# Side-chain replacements in a minibinder against RsfS

Target, the bacterial ribosomal silencing factor RsfS: MEERELLRKIIGLLDDKKGEDIVAFKINEVSSLADYILICTANSEVHARALAETLIEEMKKKGVSYIAVEGKENSQWICVDYGEIIVHIMTAASREFYHLESIWGACEKITSESIDVGK

Starting design, a 66-residue minibinder: PSLREIFEELAKKALERVKEETGGKDIKGAIAAARILSIVEDALPDPLDKEILKLLNEVVEEVLAQ

Co-folded model of the target and the binder:
Amino acid sequence: MEERELLRKIIGLLDDKKGEDIVAFKINEVSSLADYILICTANSEVHARALAETLIEEMKKKGVSYIAVEGKENSQWICVDYGEIIVHIMTAASREFYHLESIWGACEKITSESIDVGK
Amino acid sequence: PSLREIFEELAKKALERVKEETGGKDIKGAIAAARILSIVEDALPDPLDKEILKLLNEVVEEVLAQ
Repeated sequence: MEERELLRKIIGLLDDKKGEDIVAFKINEVSSLADYILICTANSEVHARALAETLIEEMKKKGVSYIAVEGKENSQWICVDYGEIIVHIMTAASREFYHLESIWGACEKITSESIDVGK
Repeated sequence: PSLREIFEELAKKALERVKEETGGKDIKGAIAAARILSIVEDALPDPLDKEILKLLNEVVEEVLAQ
């Protein structure tokens, strides 16, 4: 499955489950860890855990398994590593505190609108 | 000191802080890198061009590999 197609599916799943402020950055030019990172805001720790669980279940149905998951015990910041794409599900407080988006300002930014390239 | 040496010092200090916050847990991979980057970013001028950002990521990965 193409990385861009996988990214689109993940964005759609998180959006369907009320994930907020979903953005991704194409980081392959500046990092060897992944092609994309995706950041999604949850409204609570319970919501963050539910988003992560839904993502993992739905992706497994599509034949896509994660490499690693971190942060489940304190659901303020959950990371699901799919190899090409690293998904960060964060509470609003964590997202504001860590400023993860600021570091990637030089990279291409992708949103739910821009991922839907012309048909 | 060189930009690389500055980044190494910042990344090592950030890693120590991450280890303190996690009770000495050996944190690796993408989460550790992201936490280190967020701490270092506070000490840096806002716009990093791609070459500088690439160097920072290389240094963070090297520090995590130690």

The binder met RsfS with two helices. Helix 2 lay across the target's strand residues Glu70, Trp77, Cys79 and Ile86 and reached its helical residues Tyr98, Ile103 and Trp104. Helix 3 followed the target loop around Val30.

All structures here were predicted by computer, and all outcomes were calculated from their interfaces rather than measured. Each round altered the baseline, the best design up to that point.

## Ala34 to Met and Lys50 to Arg

Here Ala34 to Met and Lys50 to Arg sharply lowered predicted binding. Ala34, in helix 2, had rested against target Trp77, while Lys50, in helix 3, had formed a salt bridge with target Glu29. The variant could not be placed reliably. Methionine may have crowded the tryptophan, but neither replacement was tested alone.

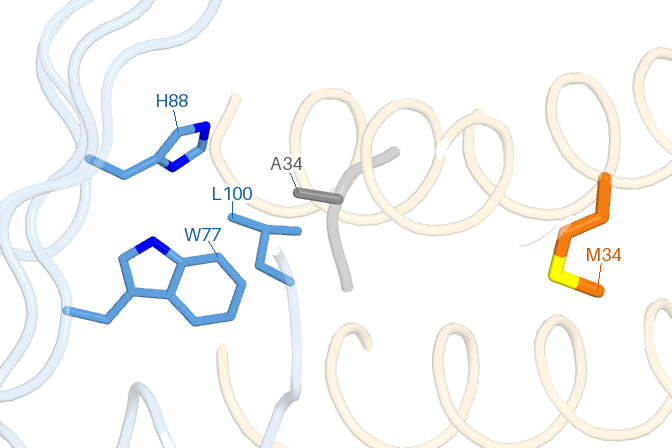
Ala34 to Met, laid onto the earlier pose, with the old side chain gray, the new one orange, and target Trp77, His88 and Leu100 blue. Each close-up shows one of several predicted models, with close polar atoms joined by dashes; the discussion ignores those that don't recur across predictions.

## Leu53 to Lys

Leu53 to Lys gave a binder predicted to bind far more weakly than the baseline. From helix 3, the leucine had touched target Val30 and Trp104. No dependable pose emerged with lysine, plausibly because burying a charge between nonpolar groups is costly.

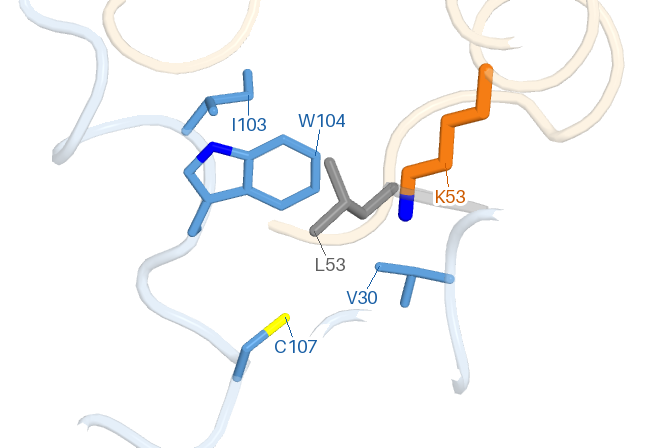
Leu53 to Lys, overlaid on the earlier pose beside target Val30, Ile103 and Trp104.

## Glu41 to Ser

With Glu41 to Ser, the modelled grip was much worse. The glutamate, in helix 2, had leaned on target Ile103. Serine may have been too short to reach it, although the variant's placement was too uncertain to tell.

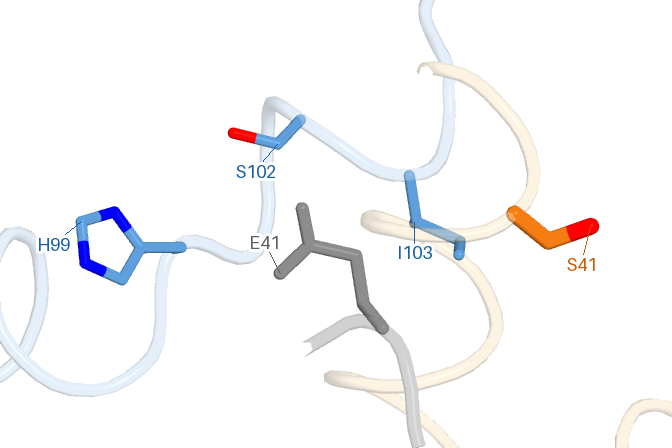
Glu41 to Ser, superimposed on the earlier pose near target Ser102 and Ile103.

## Leu48 to Glu and Lys50 to Ala

Leu48 to Glu and Lys50 to Ala together greatly reduced computed binding. The binder's loop residue Leu48 had only grazed target Ala106, whereas Lys50 had engaged target Glu29, Val30 and Ala106. Removing a positive charge and adding a negative one probably suited Glu29 poorly, but no trustworthy pose was available to check this.

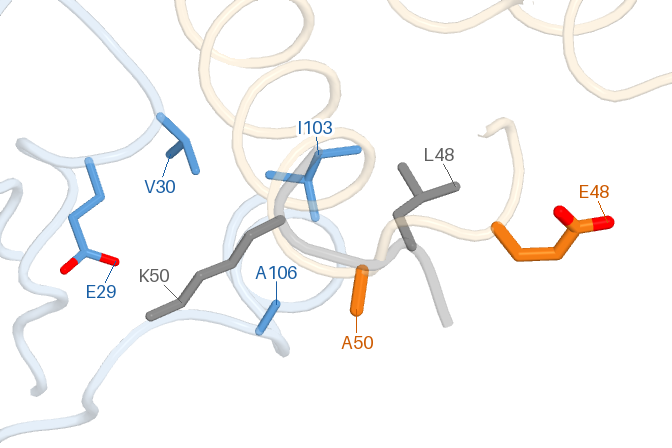
Leu48 to Glu and Lys50 to Ala, laid onto the earlier pose with target Glu29, Val30 and Ala106.

## Glu41 to Asp and Leu53 to Phe

The variant carrying Glu41 to Asp and Leu53 to Phe was expected to bind far more weakly than the baseline. Aspartate shortened the side chain facing target Ile103, and phenylalanine enlarged the one facing target Val30 and Trp104. Either could explain why no reliable pose was found. The starting design remained the baseline.

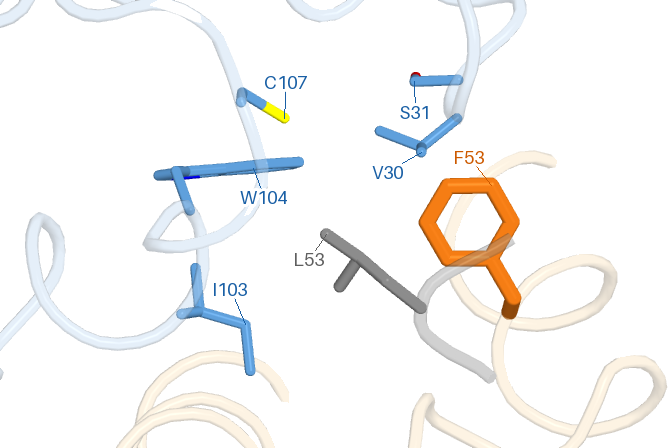
Leu53 to Phe, overlaid on the earlier pose among target Val30, Ile103 and Trp104.

## Ile31 to Lys

With Ile31 to Lys, the predicted grip was far better. Isoleucine, in helix 2, had lain against target Glu70 and Cys79. Lysine kept those contacts, lay along target Trp77 and hydrogen-bonded to that residue's backbone, while its own backbone bonded to Glu70. A long hydrocarbon stem ending in a hydrogen-bond donor appeared to suit these strands.

Elsewhere, binder Glu41 exchanged its contact with target Ile103 for a hydrogen bond to target Ser102. This variant became the baseline.

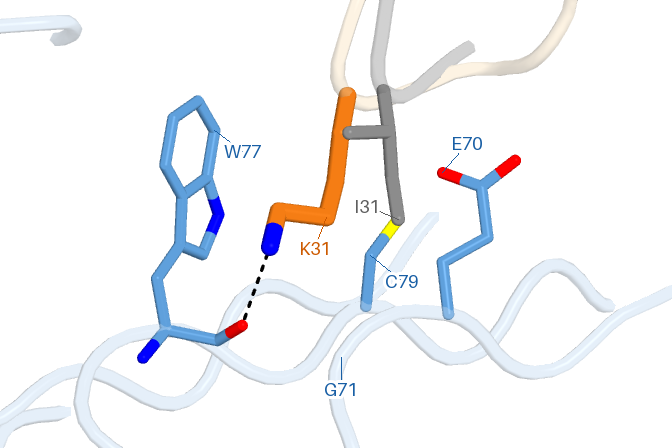
Ile31 to Lys, with target Glu70, Trp77 and Cys79.

## Ala30 to Lys

Here Ala30 to Lys kept predicted binding steady. Like alanine, this helix 2 lysine touched target Ile86 and bonded through its backbone to target Glu70. It also reached target Leu33 and formed a salt bridge with target Asp81. The cost of desolvating and immobilizing the lysine may have cancelled these gains, and Ala30 stayed.

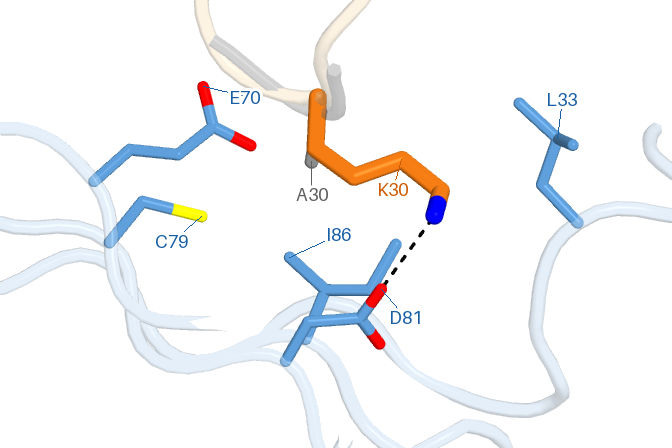
Ala30 to Lys, with target Leu33, Glu70, Asp81 and Ile86.

## Ala33 to Arg

Ala33 to Arg produced a binder computed to bind more strongly than the baseline. The helix 2 alanine had scarcely reached target Leu33, whereas arginine settled against it, presumably using its long stem. Although binder Asn57 lost contact with target Ser31 and Trp104, the replacement was carried forward.

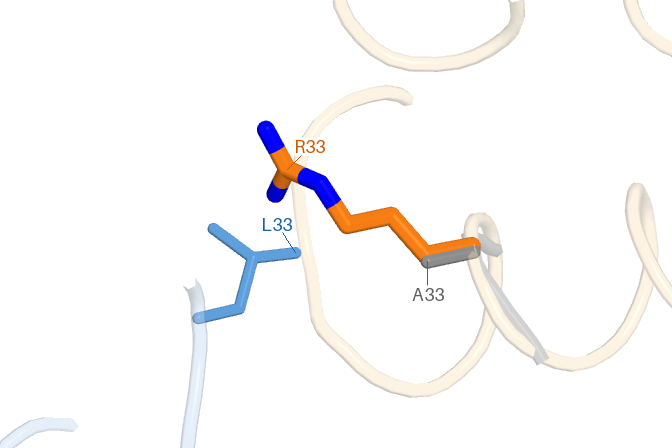
Binder Ala33 to Arg, beside target Leu33.

## Leu37 to Arg

With Leu37 to Arg, the modelled grip was about the same. Leucine, in helix 2, had covered target Ile103 and Trp104, and arginine retained only Trp104. Binder Glu41 and Leu48 picked up contacts with Ile103, perhaps in compensation, while binder Ser38 lost its hydrogen bond to the backbone of target Tyr98. The baseline kept Leu37.

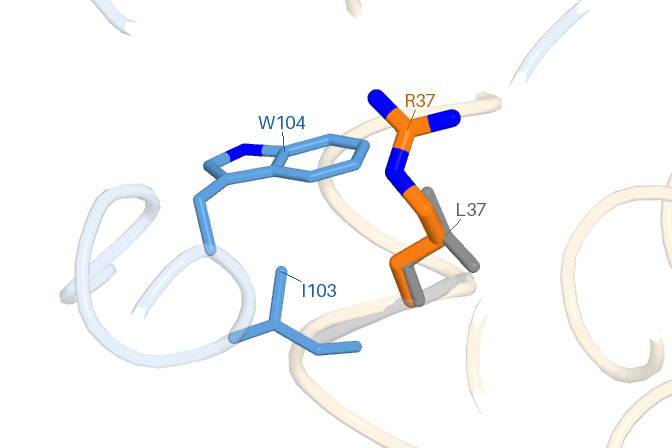
Leu37 to Arg, with target Ile103 and Trp104.

## Arg33 to Leu

In this round, Arg33 to Leu lowered predicted binding steeply. Both side chains touched target Leu33, and binder Asn57 even regained target Trp104, so the contacts did not explain the loss. Arg33 was retained.

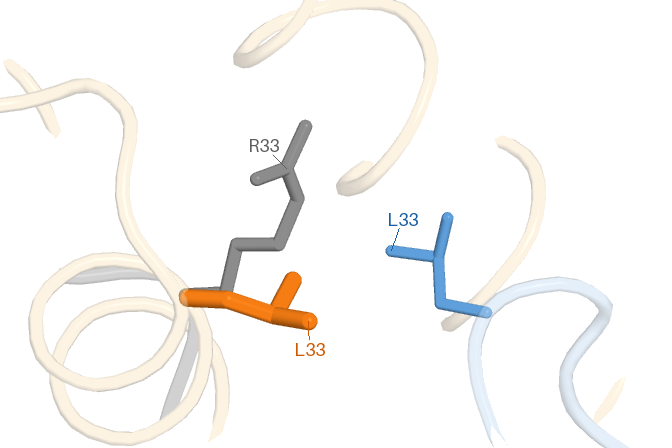
Binder Arg33 to Leu, beside target Leu33.

## Leu53 to Ala

Leu53 to Ala yielded a binder expected to bind more weakly than the baseline. Leucine had bridged target Val30, Ile103 and Trp104, but alanine reached only Val30. The smaller side chain probably left this hydrophobic patch underfilled, and Leu53 stayed.

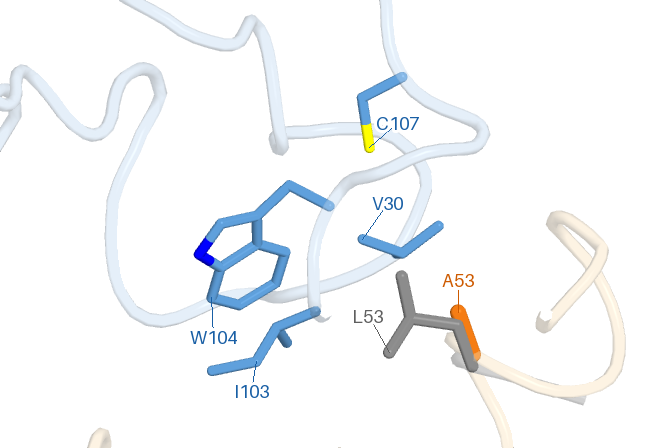
Leu53 to Ala, with target Val30, Ile103 and Trp104.

## Glu41 to Ile and Ile52 to Gln

With Glu41 to Ile and Ile52 to Gln, the predicted grip improved. Position 41 gave up its hydrogen bond to target Ser102 for nonpolar contact with target Ile103, which binder Ser38 now also touched. Position 52, in helix 3, made no lasting target contact before or after. Better coverage of Ile103 was a plausible cause, but the round did not separate the replacements. Both entered the baseline.

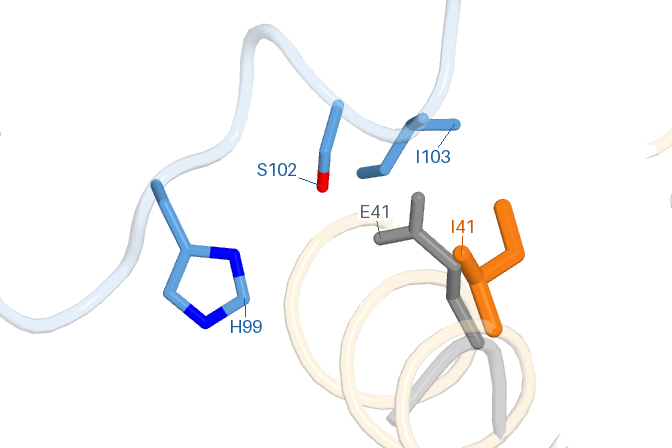
Glu41 to Ile, with target His99, Ser102 and Ile103.

## Lys31 to Tyr and Ala34 to Trp

Here Lys31 to Tyr and Ala34 to Trp greatly lowered computed binding. Tyrosine lost the hydrogen bonds to target Glu70 and Trp77 and the contact with target Cys79. Ala34 had fitted against target Trp77 and Leu100; tryptophan kept the former and reached target Ile37, His88 and Trp104. Binder Ala30 also lost its bond to Glu70, suggesting that the added bulk shifted helix 2. Neither replacement was kept.

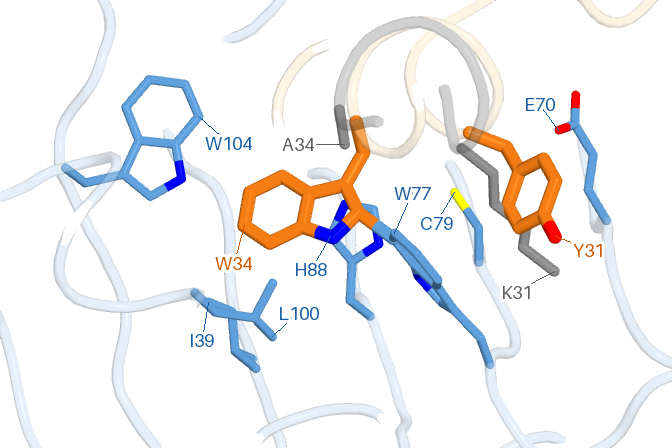
Lys31 to Tyr and Ala34 to Trp, with target Glu70, Trp77, His88 and Trp104.

## Lys31 to Ile

Returning Lys31 to Ile gave a binder predicted to bind more weakly than the baseline. Isoleucine still touched target Glu70, Trp77 and Cys79 and kept the backbone bond to Glu70, but its side chain could not bond to the Trp77 backbone. That pointed to the value of lysine's amino group, although binder Ala30 also lost contact with target Ile86. Lys31 stayed.

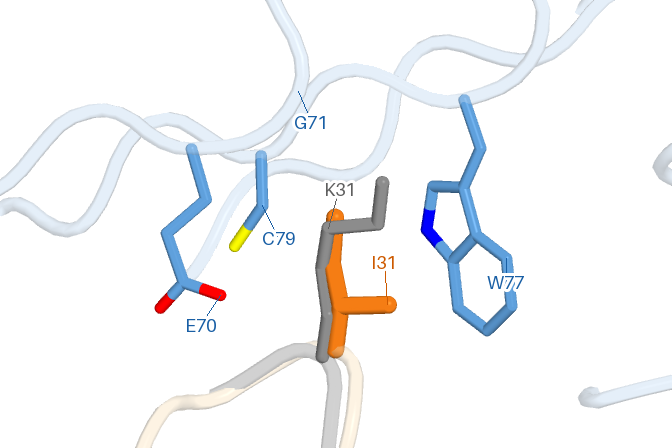
Lys31 to Ile, with target Glu70, Trp77 and Cys79.

## Lys31 to Ile and Arg35 to Pro

With Lys31 to Ile and Arg35 to Pro, the modelled grip was far worse. Lys31 had bonded to target Trp77 and Arg35 had rested on target Tyr98, but the variant found no credible pose. Since Ile31 alone had cost less, proline probably added to the loss by distorting helix 2 or removing the Tyr98 contact. The baseline was unchanged.

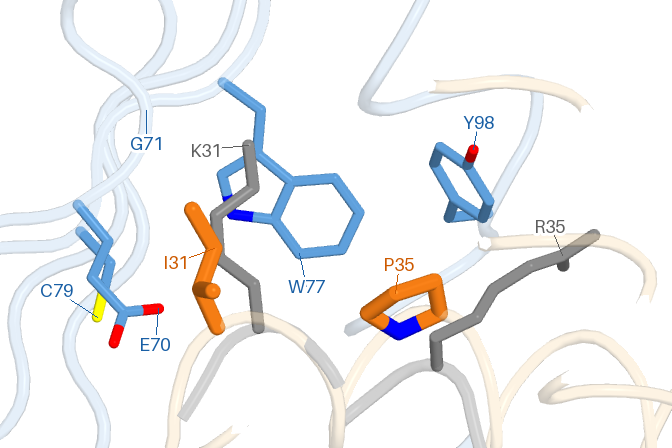
Lys31 to Ile and Arg35 to Pro, laid onto the earlier pose with target Glu70, Trp77 and Tyr98.

## Lys54 to Leu

Lys54 to Leu left predicted binding steady. Both side chains reached target Val30 from helix 3, suggesting that this contact depended on hydrocarbon more than on charge. Lys54 was retained.

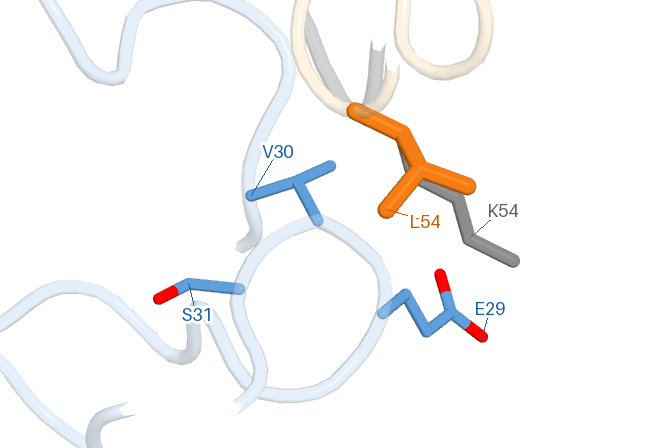
Lys54 to Leu, with target Glu29, Val30 and Ser31.

## The best design and the preferences of RsfS

The best design overall: PSLREIFEELAKKALERVKEETGGKDIKGAKARARILSIVIDALPDPLDKEQLKLLNEVVEEVLAQ

It carried Ile31 to Lys, Ala33 to Arg, Glu41 to Ile and Ile52 to Gln, and was predicted to bind far better than the start, with a confidently modelled interface.

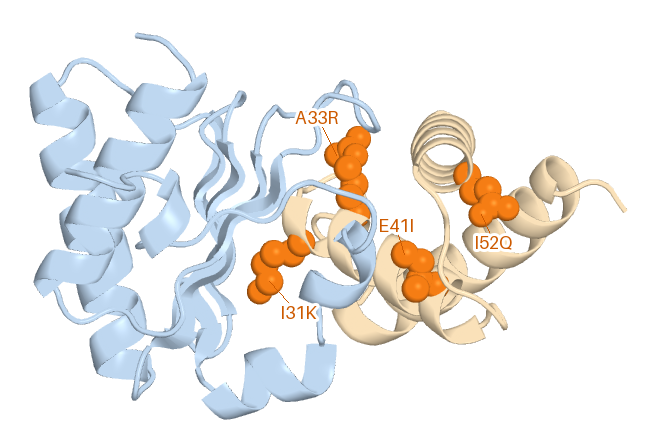
The final complex, with the target pale blue, the binder pale orange, and side chains that differ from the start as orange spheres.

On helix 2, the predictions favored lysine at 31, to lie along the target's strands and bond to the Trp77 backbone, and arginine at 33 against target Leu33. Position 41 appeared to need enough side chain to reach target Ser102 or Ile103, and isoleucine, tested only alongside Gln52, fared best. On helix 3, they favored leucine at 53, between target Val30 and Trp104. Binder Ala34 and the salt-bridging Lys50 seemed worth keeping, though both were replaced only in pairs.

Binder positions 30, 37 and 54 tolerated the replacements tried, without gain. The predictions disfavored lysine or alanine at 53, serine at 41, leucine at 33, paired aromatic rings at 31 and 34, and proline at 35 within the helix.